User: The target is a bacterial DUF5069 domain-containing protein: MVGLRGPREEVAGLVYFGRMVDKVRLERAGKLPEEYRANLGQAFDRACCEFLGVDYEKLRGRVGEGGTDEEILQWCEGEGRRRDAGERKIWSEYLSKRGWRDEMADRLIFRKKEAGWEGRGEIQTFFDYIDADEGRSW

The starting binder is a nanobody: EVQLVESGGGLVQPGGSLTLSCAASGFTFSSYDMAWYRQAPGKKRELVAYIYISGSTEYMKSVKGRFTISRDNAKNSVYLQMNSLRAEDTAVYYCAADLKYSPELYWGQGTLVTVSS

The predicted pose of the binder on its target:
Amino acid sequence: MVGLRGPREEVAGLVYFGRMVDKVRLERAGKLPEEYRANLGQAFDRACCEFLGVDYEKLRGRVGEGGTDEEILQWCEGEGRRRDAGERKIWSEYLSKRGWRDEMADRLIFRKKEAGWEGRGEIQTFFDYIDADEGRSW
Amino acid sequence: EVQLVESGGGLVQPGGSLTLSCAASGFTFSSYDMAWYRQAPGKKRELVAYIYISGSTEYMKSVKGRFTISRDNAKNSVYLQMNSLRAEDTAVYYCAADLKYSPELYWGQGTLVTVSS
């Protein structure tokens, strides 16, 4: 989908943040597919906002004022909790592995079965699943 | 916000029938798979019945032929018709919405079903 980054793409060493911001930009432009709307502010969006210490609805408002990803992240640091490079790396490695041997693993198995992907051993995390479902190589 | 509100639970005799309802809001209901789960005391929450956006259904073995899941997209509702109830069907029943890129299901608060003489 044009204008939606995959979950692994980084902004200042932070995975997922760029994708979260892209979803808000697409939604405000009337270009976000309906199947994504219930995910706004949920799941990985919520995890990212909790890590940054920001309220999702305030973030939506800030994204609507425009600016670069870096400017929006700087706003998050002022609004919530500043995260240094080490914290960002640890959190990014953790988030990138969700679905592998954790409490989400059974849901990943179900999603692979639903997609007919039981035999795709390279899909080991939800980030892998999202990339595969959206047609990206990883 | 996604909201799921179950109703219809209660006390029923073995062999009786009960209909559970779940009203959904905060998303385009017709675009999401829905499910009923249950959790008996001391046990893990388990899938009871699943209904796809296509209308196709799946059931756990022990309820197949006795329970029927259905959906009404016009009313943003999913139902569970439970017939020939048994004591082992006693549990809290949860409505769930299956959102495509969420690794978690979205849950209602649950409604208690007790099957007892």

Where is the site?

Model: It is mostly helical, including target Tyr36 to Ala47, Met104 to Glu114, and Phe126 to Glu134. Numbering is sequential along each chain, with no antibody scheme. All structures and outcomes here are computed predictions, untested by experiment.

User: Is binder Ser31 to Thr predicted to be stronger, weaker or unchanged?

Model: About unchanged. In CDR1, Ser31 has no lasting contact, and Thr only grazes target Glu34. The starting nanobody remains the working design.

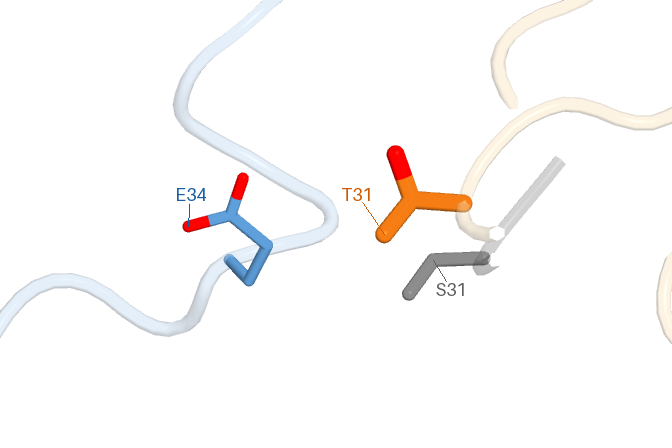
Ser31 to Thr near target Glu34, with the old side chain gray, the new one orange and target residues blue. Each close-up shows one of several predicted models, with close polar atoms joined by dashes; the text follows the consensus of the predictions, so the two can differ.

User: Does predicted binding improve with Glu58 to Asp and Leu105 to Gln?

Model: Yes, and both enter the working design. In CDR2, Glu58 has no steady partner, whereas the shorter Asp lies against target Phe110 and forms a salt bridge with target Lys113. In CDR3, Gln105 rests on target Arg107 as Leu does. Neither swap can be credited alone.

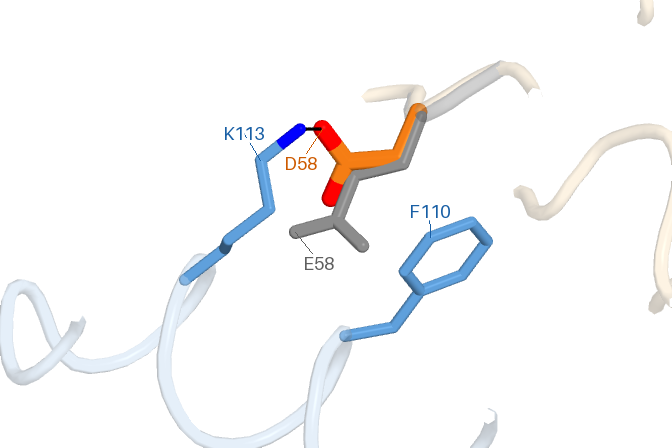
Glu58 to Asp beside target Phe110 and Lys113, with the old binder laid onto the new pose.

User: Do Asp98 to Tyr and Lys100 to Glu give the target a stronger predicted partner?

Model: No, a far weaker one. In CDR3, Asp98 pairs with target Arg107 and Arg111, and Lys100 with target Asp133. The variant cannot be placed reliably, plausibly because both charge matches are gone.

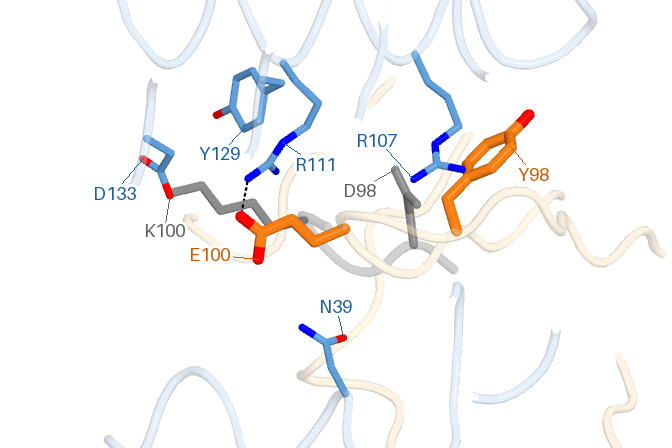
Asp98 to Tyr and Lys100 to Glu among target Arg107, Arg111, Tyr129 and Asp133.

User: Is weaker binding expected from Tyr101 to Thr with Glu104 to Thr?

Model: Yes, weaker binding is expected. Binder Tyr101 sits against target Tyr129 and Ile130 and hydrogen-bonds to Asp133, while binder Glu104 pairs with target Arg46. The new pose is uncertain, but threonine offers neither the ring's reach nor the acid's charge.

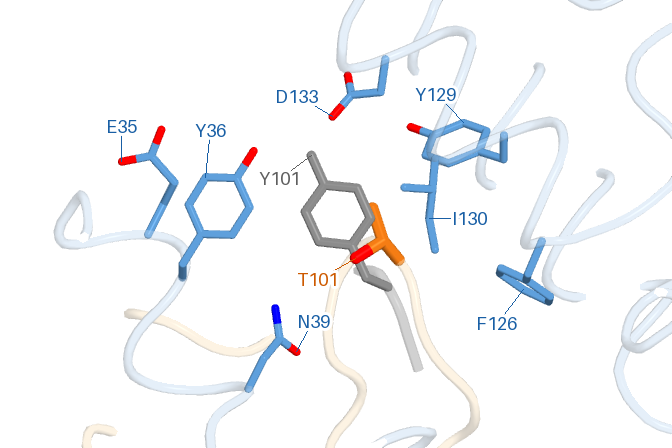
Tyr101 to Thr among target Tyr36, Tyr129, Ile130 and Asp133.

User: Where does the prediction put Tyr101 to Phe alone: stronger, weaker or unchanged?

Model: Weaker, with no dependable pose. Phe keeps the ring and lacks only the hydroxyl, which suggests that the hydrogen bond to target Asp133 matters.

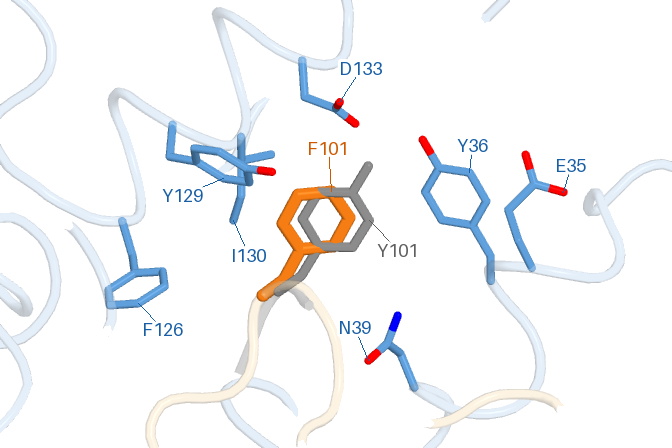
Tyr101 to Phe among target Tyr36, Tyr129, Ile130 and Asp133.

User: Is modelled binding better with Tyr50 to Lys and Tyr52 to Gln?

Model: No, worse. Both CDR2 tyrosines press against target Phe110, and Tyr50 also hydrogen-bonds to target Arg111. The variant's placement is unclear; flexible polar chains probably cover that aromatic surface less well.

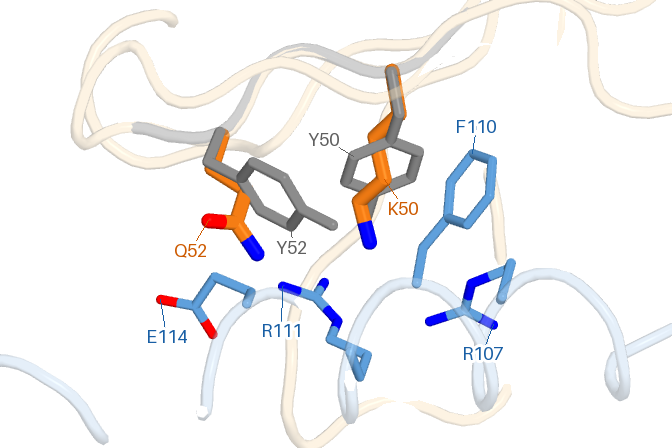
Tyr50 to Lys and Tyr52 to Gln, laid onto the earlier pose, near target Phe110, Arg111 and Glu114.

User: Does Lys100 to Gln make a stronger predicted partner than the working design?

Model: No, a much weaker one. Lys100 lies along target Tyr129 and forms a salt bridge with target Asp133. Neutral Gln yields no trustworthy pose, pointing to a need for the positive charge.

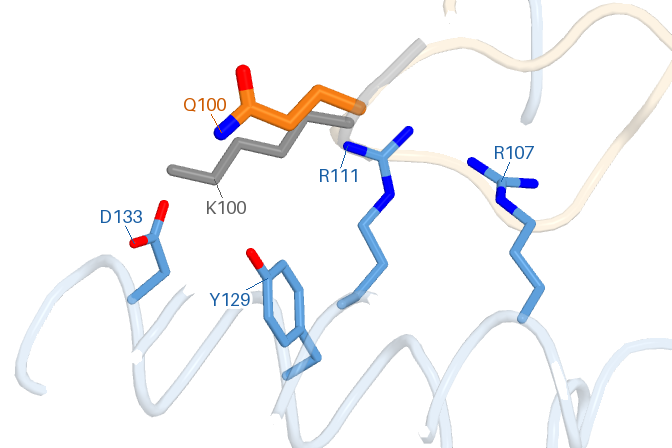
Lys100 to Gln near target Arg107, Arg111, Tyr129 and Asp133.

User: Is poorer binding to be expected with Pro103 to Leu and Tyr106 to Ser?

Model: Yes, poorer binding is predicted. In CDR3, Leu103 keeps proline's contacts with target Ala43 and Phe44 and adds Met104, but its backbone hydrogen bond shifts from target Arg98 to Arg107. Binder Ser106 loses tyrosine's bond to target Gln42. Either swap could be responsible.

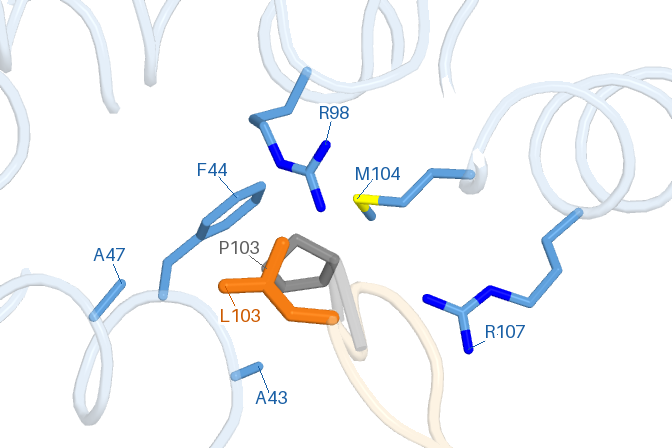
Pro103 to Leu among target Ala43, Phe44, Arg98, Met104 and Arg107.

User: Is Ser102 to Val computed to strengthen binding, weaken it or leave it alone?

Model: To weaken it greatly. This CDR3 serine nestles against target Ala43, its backbone bonding to target Arg107. Val leaves the pose unresolved, perhaps because a branched side chain crowds the spot.

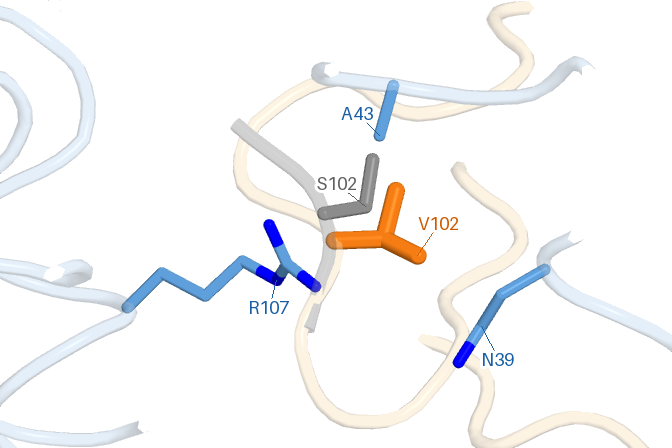
Ser102 to Val beside target Asn39, Ala43 and Arg107.

User: Is the nanobody predicted to bind better with Asp33 to Tyr and Ile53 to Arg?

Model: Yes, and both join the working design. In CDR1, Tyr33 trades a salt bridge with target Arg111 for packing against Arg111 and Glu114, plus a hydrogen bond to the latter. In CDR2, where Ile53 has no regular contact, Arg pairs with target Glu35 and Glu114. Together, the swaps may better suit these acidic neighbours.

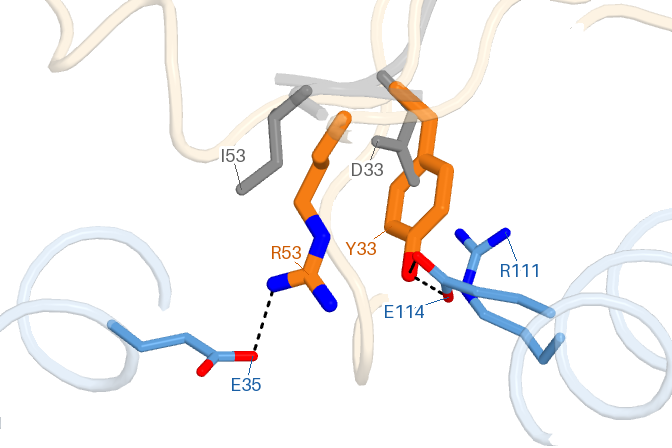
Asp33 to Tyr and Ile53 to Arg near target Glu35, Arg111 and Glu114.

User: Would Tyr33 to Gly with Leu99 to Gln make a stronger modelled partner?

Model: No, a far weaker one. Gly33 has no ring and hardly reaches target Glu114. In CDR3, Gln99 keeps the backbone bond to target Arg111 but loses leucine's contacts with target Ala38 and Asn39. Lost packing at either position could explain it.

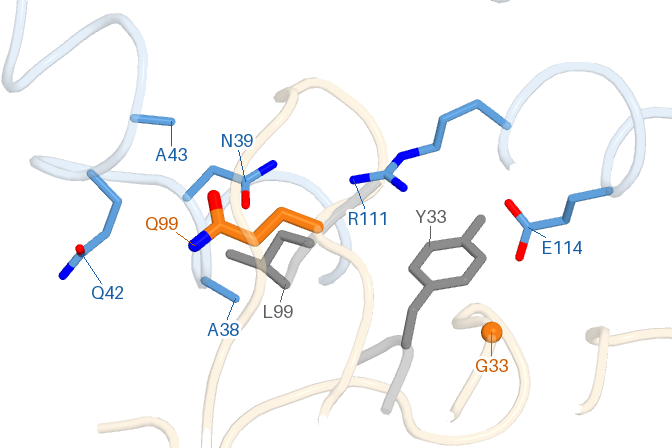
Tyr33 to Gly and Leu99 to Gln near target Ala38, Asn39, Arg111 and Glu114.

User: Is the design with Tyr52 to Arg and Ser102 to Val expected to bind less well?

Model: Yes, far weaker binding is expected. Binder Tyr52 covers target Phe110 and Glu114, and binder Ser102 meets target Ala43, but the variant has no reliable placement. Val102 is already very costly alone in an earlier design, so Arg52's share is unknown.

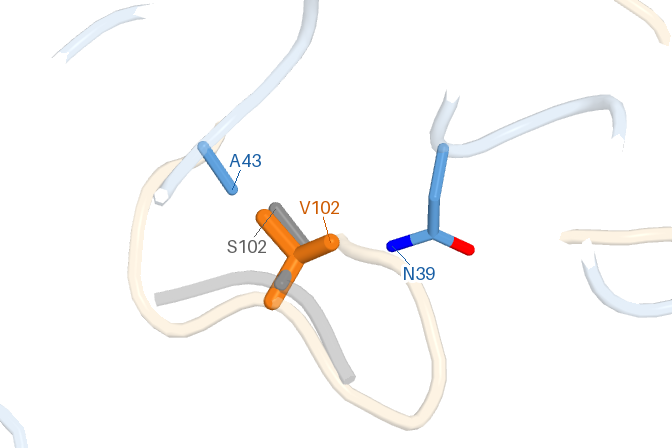
Ser102 to Val beside target Asn39 and Ala43.

User: How does the prediction sort Tyr33 to Asp with Tyr52 to Trp: stronger, weaker or unchanged?

Model: Much weaker. Binder Asp33 regains its salt bridge with target Arg111 but puts a negative charge near target Glu114, which loses its pairing with binder Arg53. Binder Trp52 still covers target Phe110 and Glu114. Repulsion is plausible, though the larger ring may contribute.

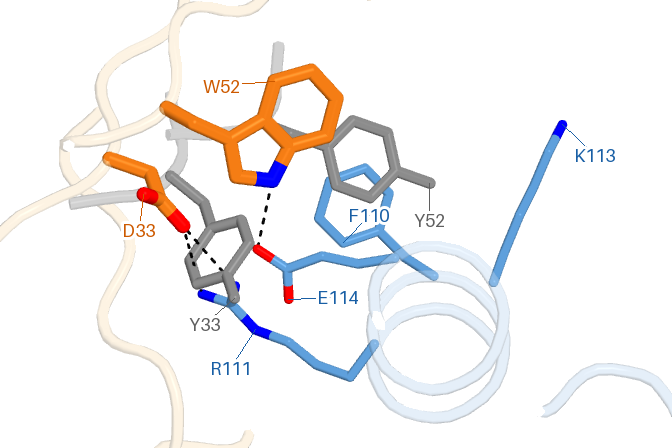
Tyr33 to Asp and Tyr52 to Trp near target Phe110, Arg111, Lys113 and Glu114.

User: Does Gln105 to Thr improve computed binding?

Model: Yes, and it goes into the working design. Thr stays against target Arg107, though without glutamine's hydrogen bond. Binder Tyr50 now meets that arginine too, and the backbone of binder Pro103 switches its bond from target Arg107 to Arg98. A shorter chain may let its neighbours settle, but the contacts give no clear explanation.

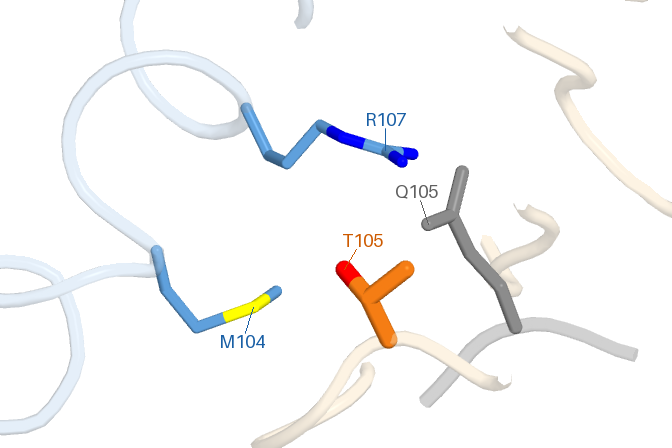
Gln105 to Thr beside target Met104 and Arg107.

User: Does Asp98 to Arg offer the target a stronger predicted partner?

Model: No, a far weaker one. Asp98 forms salt bridges with target Arg107 and Arg111, which would probably repel another arginine. No convincing pose emerges.

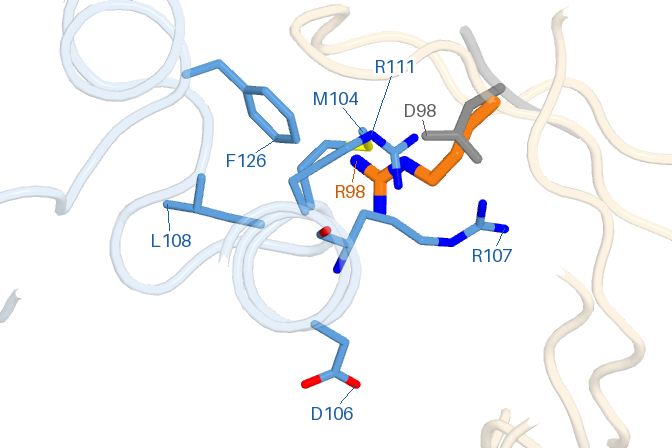
Asp98 to Arg, laid onto the earlier pose, near target Met104, Arg107 and Arg111.

User: Is weaker binding predicted for Tyr101 to Leu with Ser102 to Asn?

Model: Yes, much weaker binding is predicted. Binder Leu101 still touches target Tyr36, Tyr129 and Ile130 but loses the hydrogen bond to Asp133. Binder Asn102 presses on target Ala43, which serine only brushes in the working design. The missing bond, the added bulk or both may be the cause.

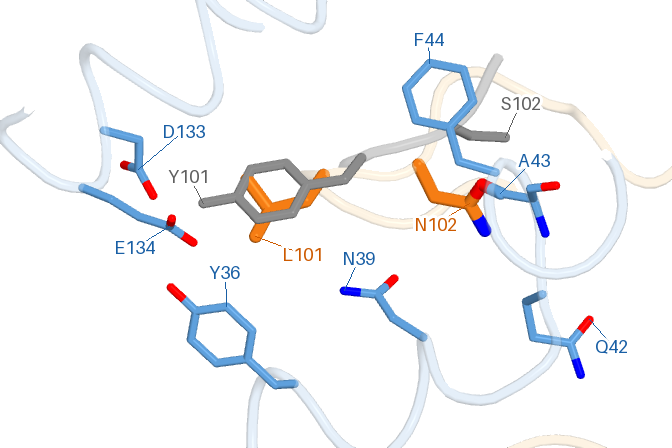
Tyr101 to Leu and Ser102 to Asn near target Tyr36, Ala43, Phe44 and Asp133.

User: Is Lys100 to Trp a stronger, weaker or equivalent predicted binder?

Model: Weaker. Trp keeps the backbone bond to target Arg111, lies against target Glu35 and Tyr36, and hydrogen-bonds to target Asp133. These contacts apparently cannot replace lysine's salt bridge.

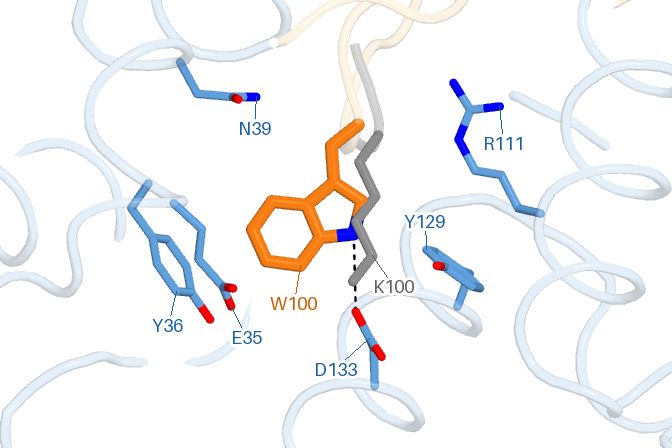
Lys100 to Trp among target Glu35, Tyr36, Arg111, Tyr129 and Asp133.

User: Which design comes out best overall?

Model: The one carrying Asp33 to Tyr, Ile53 to Arg, Glu58 to Asp and Leu105 to Thr, by way of Gln. It is predicted to bind far better than the start, with a confidently modelled interface.

Its sequence is: EVQLVESGGGLVQPGGSLTLSCAASGFTFSSYYMAWYRQAPGKKRELVAYIYRSGSTDYMKSVKGRFTISRDNAKNSVYLQMNSLRAEDTAVYYCAADLKYSPETYWGQGTLVTVSS

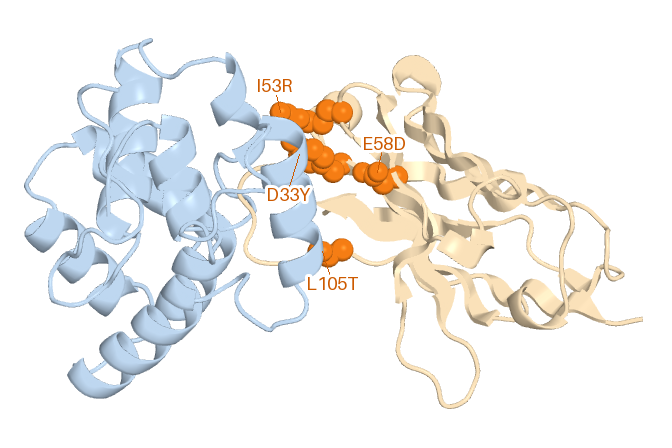
The final complex, with the target pale blue, the binder pale orange and side chains that differ from the start as orange spheres.

User: What does this target want from a binder?

Model: The predictions favor matched charges in CDR3: Asp98 facing target Arg107 and Arg111, and Lys100 facing target Asp133. They also favor a hydroxyl-bearing ring at binder position 101, small Ser at 102 and compact Thr at 105.

Evidence from paired swaps is less direct. It supports binder tyrosines at 33, 50 and 52 over target Phe110, Arg111 and Glu114, nonpolar Leu99 and Pro103 against the target's Ala38 to Phe44 stretch, and binder Asp58 beside target Lys113. Binder Arg53 is retained but has no steady contact in the final interface.

The predictions argue against removing or reversing the charges at binder positions 98 and 100, dropping the hydroxyl at 101, enlarging 102, or stripping away the aromatic cover.